The nanobody (VHH) covered a surface of strands and adjoining loops on a lipocalin-like domain-containing protein from Lentilactobacillus, where aromatic and aliphatic side chains lay among aspartates and small polar residues. Every binding outcome below, like every structure, came from prediction rather than measurement.

Target sequence: MKKWKLLLGMIALSLGLVFTFNNSTNVNAASWHRGTPIALRGHWKQKTYISDGNSKTVYYNKISITQKMVEADYFGSMPDEFTHIRWRKLNHNTYLLHARRFIDGYNHKIHKLTIRRTSRNRMYLHLDGHSYLSNRHKEFIKY

Starting nanobody: EVQLVESGGGVVQPGGSLRLSCVASRISVSNNVMAWYRQTPGNQRDWLATILPRGTAYYADSVKGRFTVSRDNAKNTVYLQMNSLRPEDTALYYCRDDYNNYWGQGTLVTVSS

Predicted starting complex, target first:
Amino acid sequence: MKKWKLLLGMIALSLGLVFTFNNSTNVNAASWHRGTPIALRGHWKQKTYISDGNSKTVYYNKISITQKMVEADYFGSMPDEFTHIRWRKLNHNTYLLHARRFIDGYNHKIHKLTIRRTSRNRMYLHLDGHSYLSNRHKEFIKY
Amino acid sequence: EVQLVESGGGVVQPGGSLRLSCVASRISVSNNVMAWYRQTPGNQRDWLATILPRGTAYYADSVKGRFTVSRDNAKNTVYLQMNSLRPEDTALYYCRDDYNNYWGQGTLVTVSS
């Protein structure tokens, strides 16, 4: 009885470890690719408006996607850089990128970029579940 | 093509001042969004200040109150007045036309005692 209770405790711990390990390994490893999707590479811009006296000035927030980096260059901020990228397709037009971010010192913290490409020249981008660079649905146009 | 030529960099002691100039050709500084950036070795470029076509200026928090962007439309020139300089302001300073994505070659500012 006493040995059997200890064995059940050890078995439960082992099963917990196996379950956690299997869930993590099998889901993440099956479809990940290094770098960035070729289809997304290029230069993308998003039109915005900035107050300029009593008027507005048109300004373009920009995203550059290369083989190894996603770089965002937007009004009033430093370029936001994402590197060490792995990606997979979630469906026919939606990409999930896992990346390290410059502002975190490229540590082991993973950021999630969700990119929905609505046409050859149009995309929406979310960072960690939120619209990137805007609180609205604002499209990036390839240029 | 468009050229942006920065000047006015140099060596200055902490607490000192410098004025940088950016002379533009083949674009009008008053019709574009003109900005200043800086870069230290091994780091990406930092945005500092922007001047919009109607003259409104925007600043990074790190330089607000110490740096002033301005321009002279007749000389087609953008300025960055830098006051109360600190050793951490040591960098290569760039002018940019943000509309057309043109960069100057940079001017070096060194703040050291």

Residues are numbered sequentially along each chain, not by an antibody convention. In the starting model, the binder's CDR2 lay against the target's Ile50 to Thr57 stretch and Phe75. CDR1 and CDR3 met target Tyr59, CDR3 also reached Val58 and Asp73, and the framework touched Gly76, Ser77 and Phe102. Each variant was compared with the current lead, initially this starting design.

## Variant 1: Y58E and N101S

Binder Tyr58, in CDR2, rested against target Ile50 and Phe75 and hydrogen-bonded to the Ser51 backbone, while Asn101 in CDR3 had no steady contact. For predicted binding, the pair of substitutions was detrimental. The variant could not be placed reliably on the target. A charged glutamate probably suited the hydrophobic patch poorly, although its effect was not separated from that of N101S.

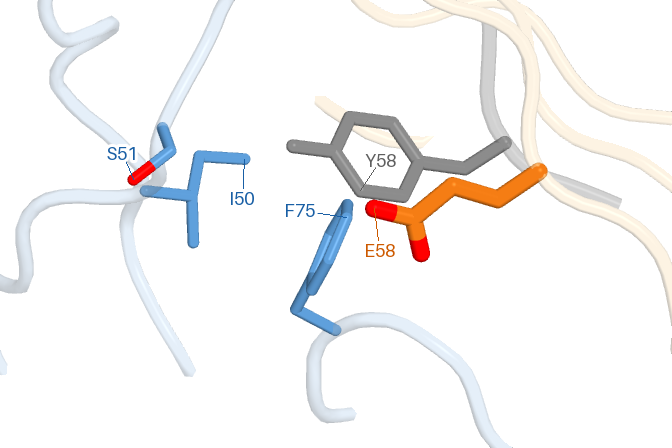
Y58E is shown with target Ile50, Ser51 and Phe75, with the old side chain gray, the new one orange and target residues blue. In every panel, a dashed line is a polar contact in that particular model; only those that persist from model to model count as bonds in the text.

## Variant 2: R54Y and D98F

Arg54 in CDR2 touched target Asp52 and Ser55, and its backbone hydrogen-bonded to Asp52. Asp98 in CDR3 lay against target Tyr59. With both made aromatic, the current lead was predicted to remain much the better binder. No dependable binding geometry emerged. Lost positive charge near Asp52 or added bulk at either site could have been responsible.

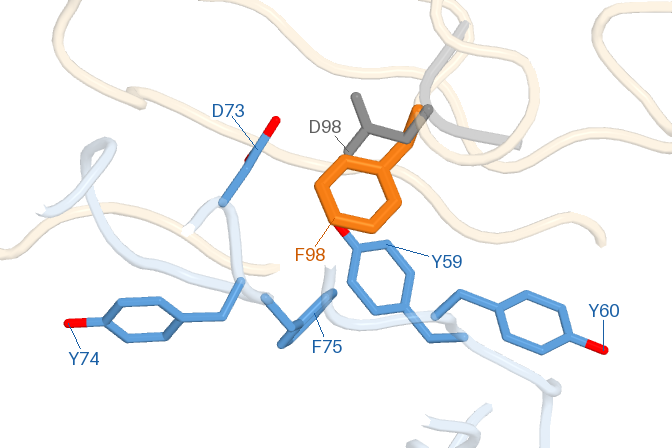
D98F is overlaid on the earlier pose near target Tyr59, Tyr60, Asp73 and Phe75.

## Variant 3: L52Y and Y58S

Both substitutions fell in CDR2, where Leu52 contacted target Ile50 and Asp52, and Tyr58 covered Ile50 and Phe75. The variant was predicted to be strongly affinity-lowering. Its position on the target was uncertain. Enlarging one side chain while shrinking the other plausibly spoiled their shared fit around Ile50.

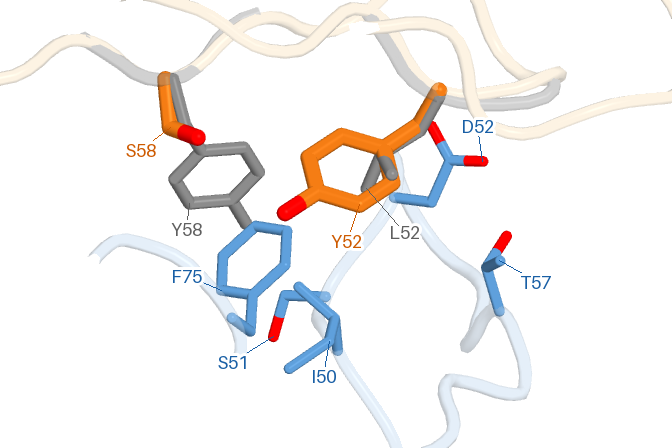
L52Y and Y58S are overlaid on the earlier pose beside target Ile50, Asp52 and Phe75.

## Variant 4: D98L

This substitution replaced the CDR3 aspartate lying against target Tyr59 with a nonpolar residue. It left computed binding about as it was, and was not retained. Leu98 kept the Tyr59 contact and hydrogen-bonded through its backbone to target Lys62, suggesting that the position did not need a negative charge.

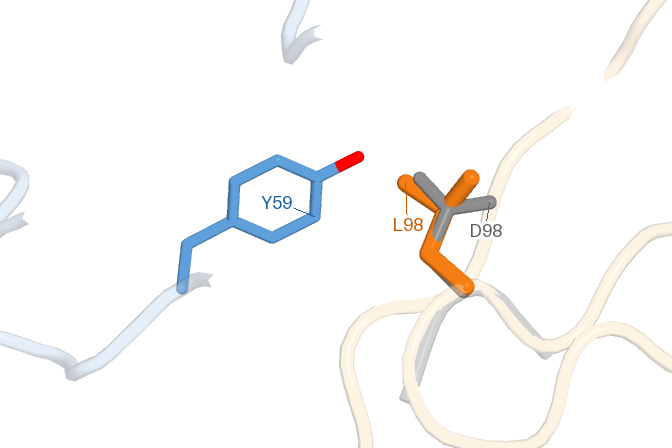
D98L is shown beside target Tyr59.

## Variant 5: T56M

Thr56 in CDR2 sat against target Asp52, hydrogen-bonding to it through both backbone and side chain, and also bonded to the Gly53 backbone. The predicted verdict was a severely impaired binder, with no well-defined complex. Methionine is longer and has no hydroxyl, so it probably could not sustain this close polar network.

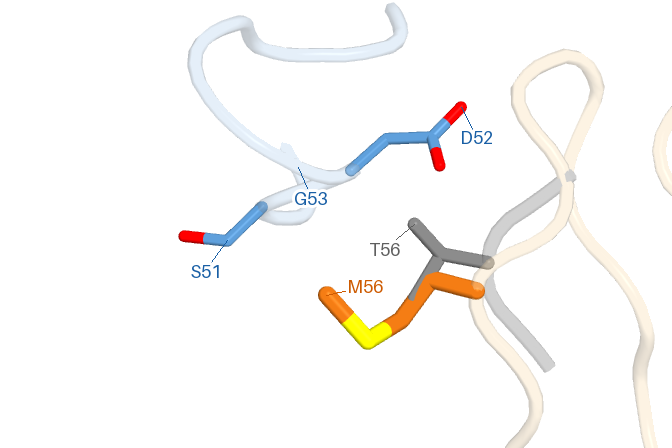
T56M is shown with target Ser51, Asp52 and Gly53.

## Variant 6: Y58G

Glycine removed the CDR2 side chain that touched target Ile50, Phe75 and the Ser51 backbone. For modelled binding, this was highly detrimental, and no reliable placement was found. Made alone, the substitution showed that Tyr58 itself mattered, probably because its ring covered nonpolar surface while its hydroxyl engaged the backbone. Glycine may also have made the segment more flexible.

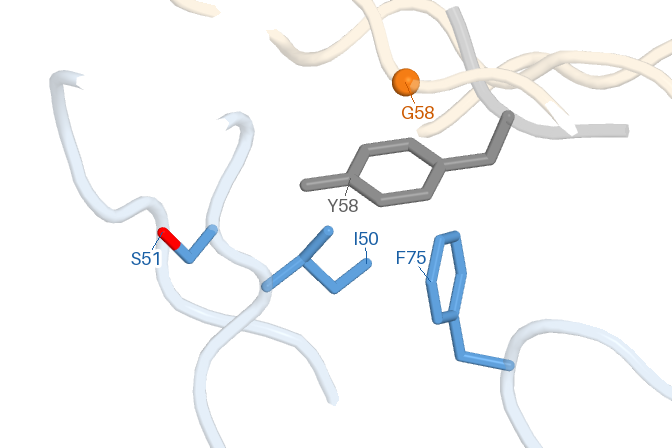
Y58G is shown with target Ile50, Ser51 and Phe75.

## Variant 7: R54D and T56N

Binder Arg54 and Thr56 both engaged target Asp52, and reached Ser55 and Gly53 respectively. With these substitutions in place, the current lead was expected to bind far better than the variant. The new contacts could not be established. Aspartate may have been repelled by Asp52, and asparagine, though polar, may have missed the geometry of the threonine hydroxyl.

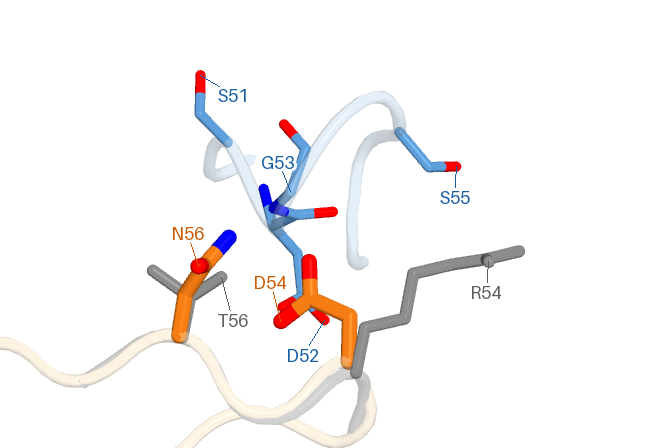
R54D and T56N are overlaid on the earlier pose near target Asp52, Gly53 and Ser55.

## Variant 8: L52S and Y58T

Small hydroxyl-bearing residues replaced binder Leu52 and Tyr58, which together covered target Ile50, with Tyr58 extending to Phe75. Prediction classed the variant as sharply affinity-lowering. The model did not settle on a bound arrangement. The likely cause was a loss of nonpolar contact that serine and threonine were too short to replace.

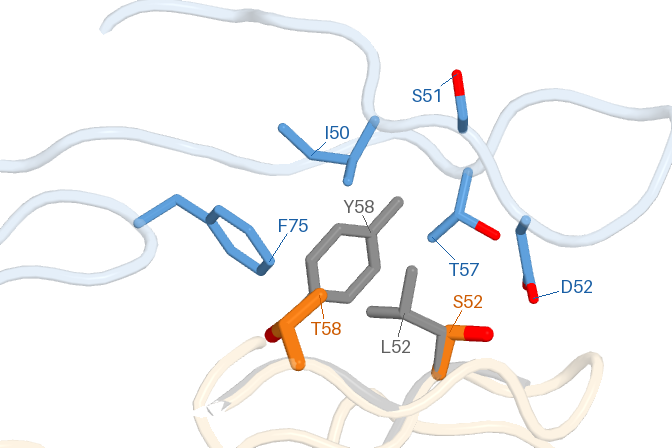
L52S and Y58T are overlaid on the earlier pose beside target Ile50, Ser51, Asp52 and Phe75.

## Variant 9: Y99R and N101S

In CDR3, Tyr99 hydrogen-bonded to the backbone of target Val58, while Asn101 had no stable partner. Together the substitutions strengthened predicted binding, and this variant became the current lead.

Arg99 kept the Val58 bond and added one from its own backbone to target Lys62, and Ser101 hydrogen-bonded to target Asp73. These polar contacts may explain the gain, but neither substitution could be credited alone.

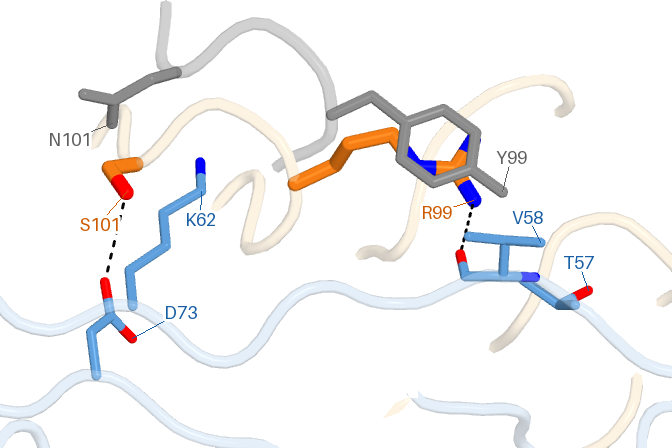
Y99R and N101S are shown with target Thr57, Val58, Lys62 and Asp73.

## Variant 10: T56K and R96Y

Binder Thr56 bonded to target Asp52 and Gly53, and Arg96 in CDR3 formed a salt bridge with target Asp73. The computed verdict was a greatly impaired binder, whose placement was unresolved. Tyrosine could not preserve the salt bridge, and lysine, despite a charge complementary to Asp52, was probably too long for the threonine site. Either change might have sufficed.

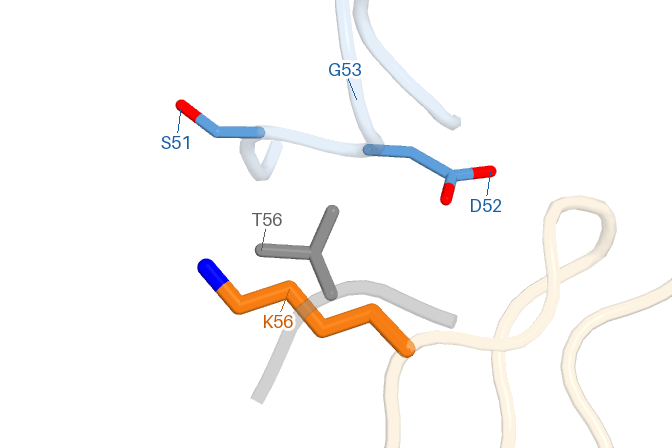
T56K is shown with target Ser51, Asp52 and Gly53.

## Variant 11: R54K and R99F

Binder Arg54 lay against target Asp52 and Ser55, while Arg99 bonded to target Val58 and Lys62. For predicted binding the pair was beneficial, and both substitutions joined N101S in the current lead.

Lys54 preserved the charge and contacts of arginine. Phe99 gave up the hydrogen bonds and instead rested on target Thr57 and Tyr59. In the framework, Tyr37 reached target Pro79, and Arg45 replaced Gln44 against target Phe102, while the CDR3 bond from Ser101 to Asp73 disappeared. Better packing may have outweighed the lost bonds, though the share of each substitution was unknown.

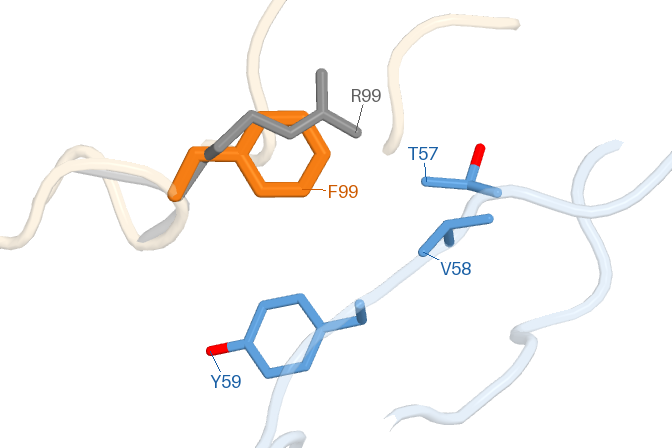
R99F is shown with target Thr57, Val58 and Tyr59, with the old binder overlaid on the new pose.

## Variant 12: V33S and K54H

Val33 in CDR1 touched target Tyr59, and Lys54 in CDR2 contacted Asp52 and Ser55. Once these were replaced, the current lead remained by far the better predicted binder. No trustworthy complex was obtained. Serine offered less nonpolar surface to Tyr59, and histidine is shorter than lysine and mostly uncharged, so both could have contributed.

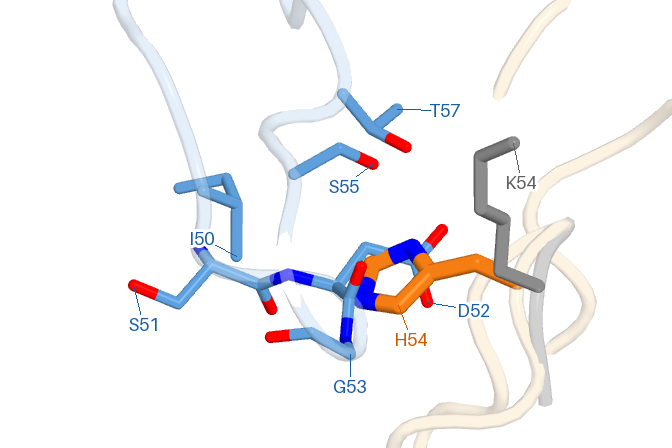
K54H is overlaid on the earlier pose near target Asp52, Gly53, Ser55 and Thr57.

## Variant 13: P53T and D98Y

Pro53 in CDR2 sat against target Thr57, and Asp98 in CDR3 against Tyr59. The variant was computed to be strongly affinity-lowering.

Thr53 nevertheless hydrogen-bonded to Thr57, and Tyr98 contacted target Tyr59 and Tyr60 and bonded to the Tyr60 backbone. Elsewhere, binder Tyr37 lost target Pro79, and binder Phe99 lost Tyr59. The new ring may have displaced Phe99, or removing proline may have loosened CDR2, but the contacts did not explain so large a decline.

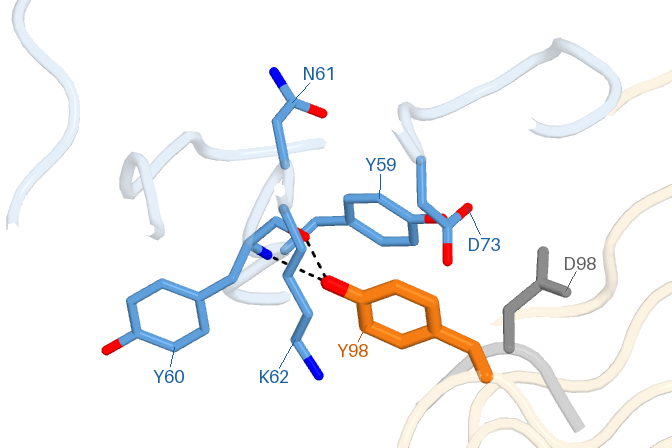
D98Y is shown with target Tyr59, Tyr60, Lys62 and Asp73.

## Variant 14: P53Y

Here the CDR2 proline touching target Thr57 was replaced on its own. The effect was to weaken predicted binding greatly, leaving no reliable bound model. As threonine had also fared poorly here in a pair, the compact shape and backbone constraint of proline probably suited this turn.

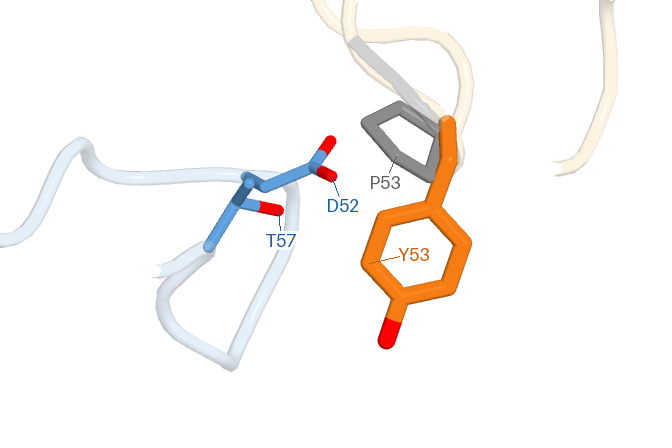
P53Y is overlaid on the earlier pose beside target Asp52 and Thr57.

## Variant 15: F99N

A small amide replaced the CDR3 ring that lay against target Thr57 and Tyr59. The predicted verdict was an improved binder, which became the current lead. Asn99 only grazed target Lys62, and binder Tyr37 lost its contact with Pro79. These local changes did not account for the gain, although a smaller residue may have let the binder settle better elsewhere.

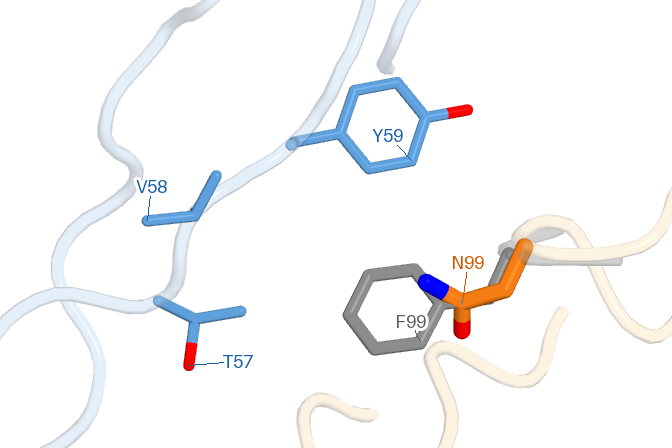
F99N is shown with target Thr57, Val58 and Tyr59.

## The resulting design

Variant 15 was the best overall. It differed from the start by R54K, Y99N and N101S and was predicted to bind far better.

Final nanobody: EVQLVESGGGVVQPGGSLRLSCVASRISVSNNVMAWYRQTPGNQRDWLATILPKGTAYYADSVKGRFTVSRDNAKNTVYLQMNSLRPEDTALYYCRDDNNSYWGQGTLVTVSS

Its confidently modelled interface kept the original CDR2 contacts and involved more of the framework. Binder Tyr37, Arg45 and Trp103 gathered around target Met78, and Trp103 also touched Pro79. Arg45 additionally lay against target Phe102 and formed a salt bridge with Glu81.

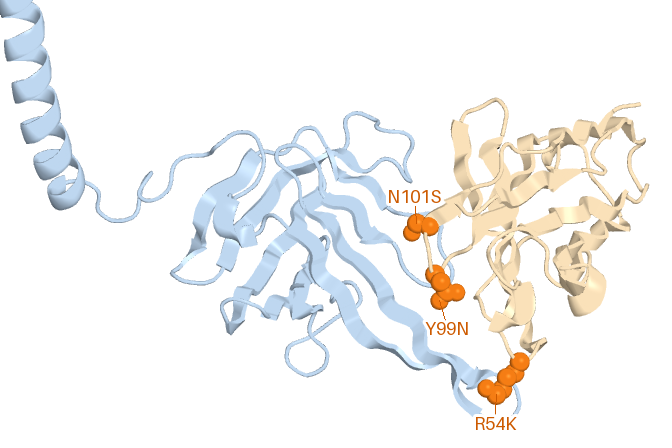
The final complex is shown with the target pale blue, the binder pale orange and side chains differing from the start as orange spheres.

## What the predictions favored

The clearest preferences lay in the binder's CDR2: a tyrosine at 58 over target Ile50 and Phe75, a short hydroxyl-bearing threonine at 56 beside Asp52 and Gly53, and proline at 53 against Thr57. Paired substitutions also suggested keeping leucine at 52, a flexible cation at 54, valine at 33 against target Tyr59, and arginine at 96 opposite Asp73.

Other CDR3 positions were more permissive. Position 98 accepted leucine as well as aspartate, and 99 favored asparagine over phenylalanine despite making less contact. The predictions argued against shrinking binder Tyr58 or enlarging Pro53 or Thr56 and, less certainly, against acidic or aromatic residues at 54 and aromatic residues at 98.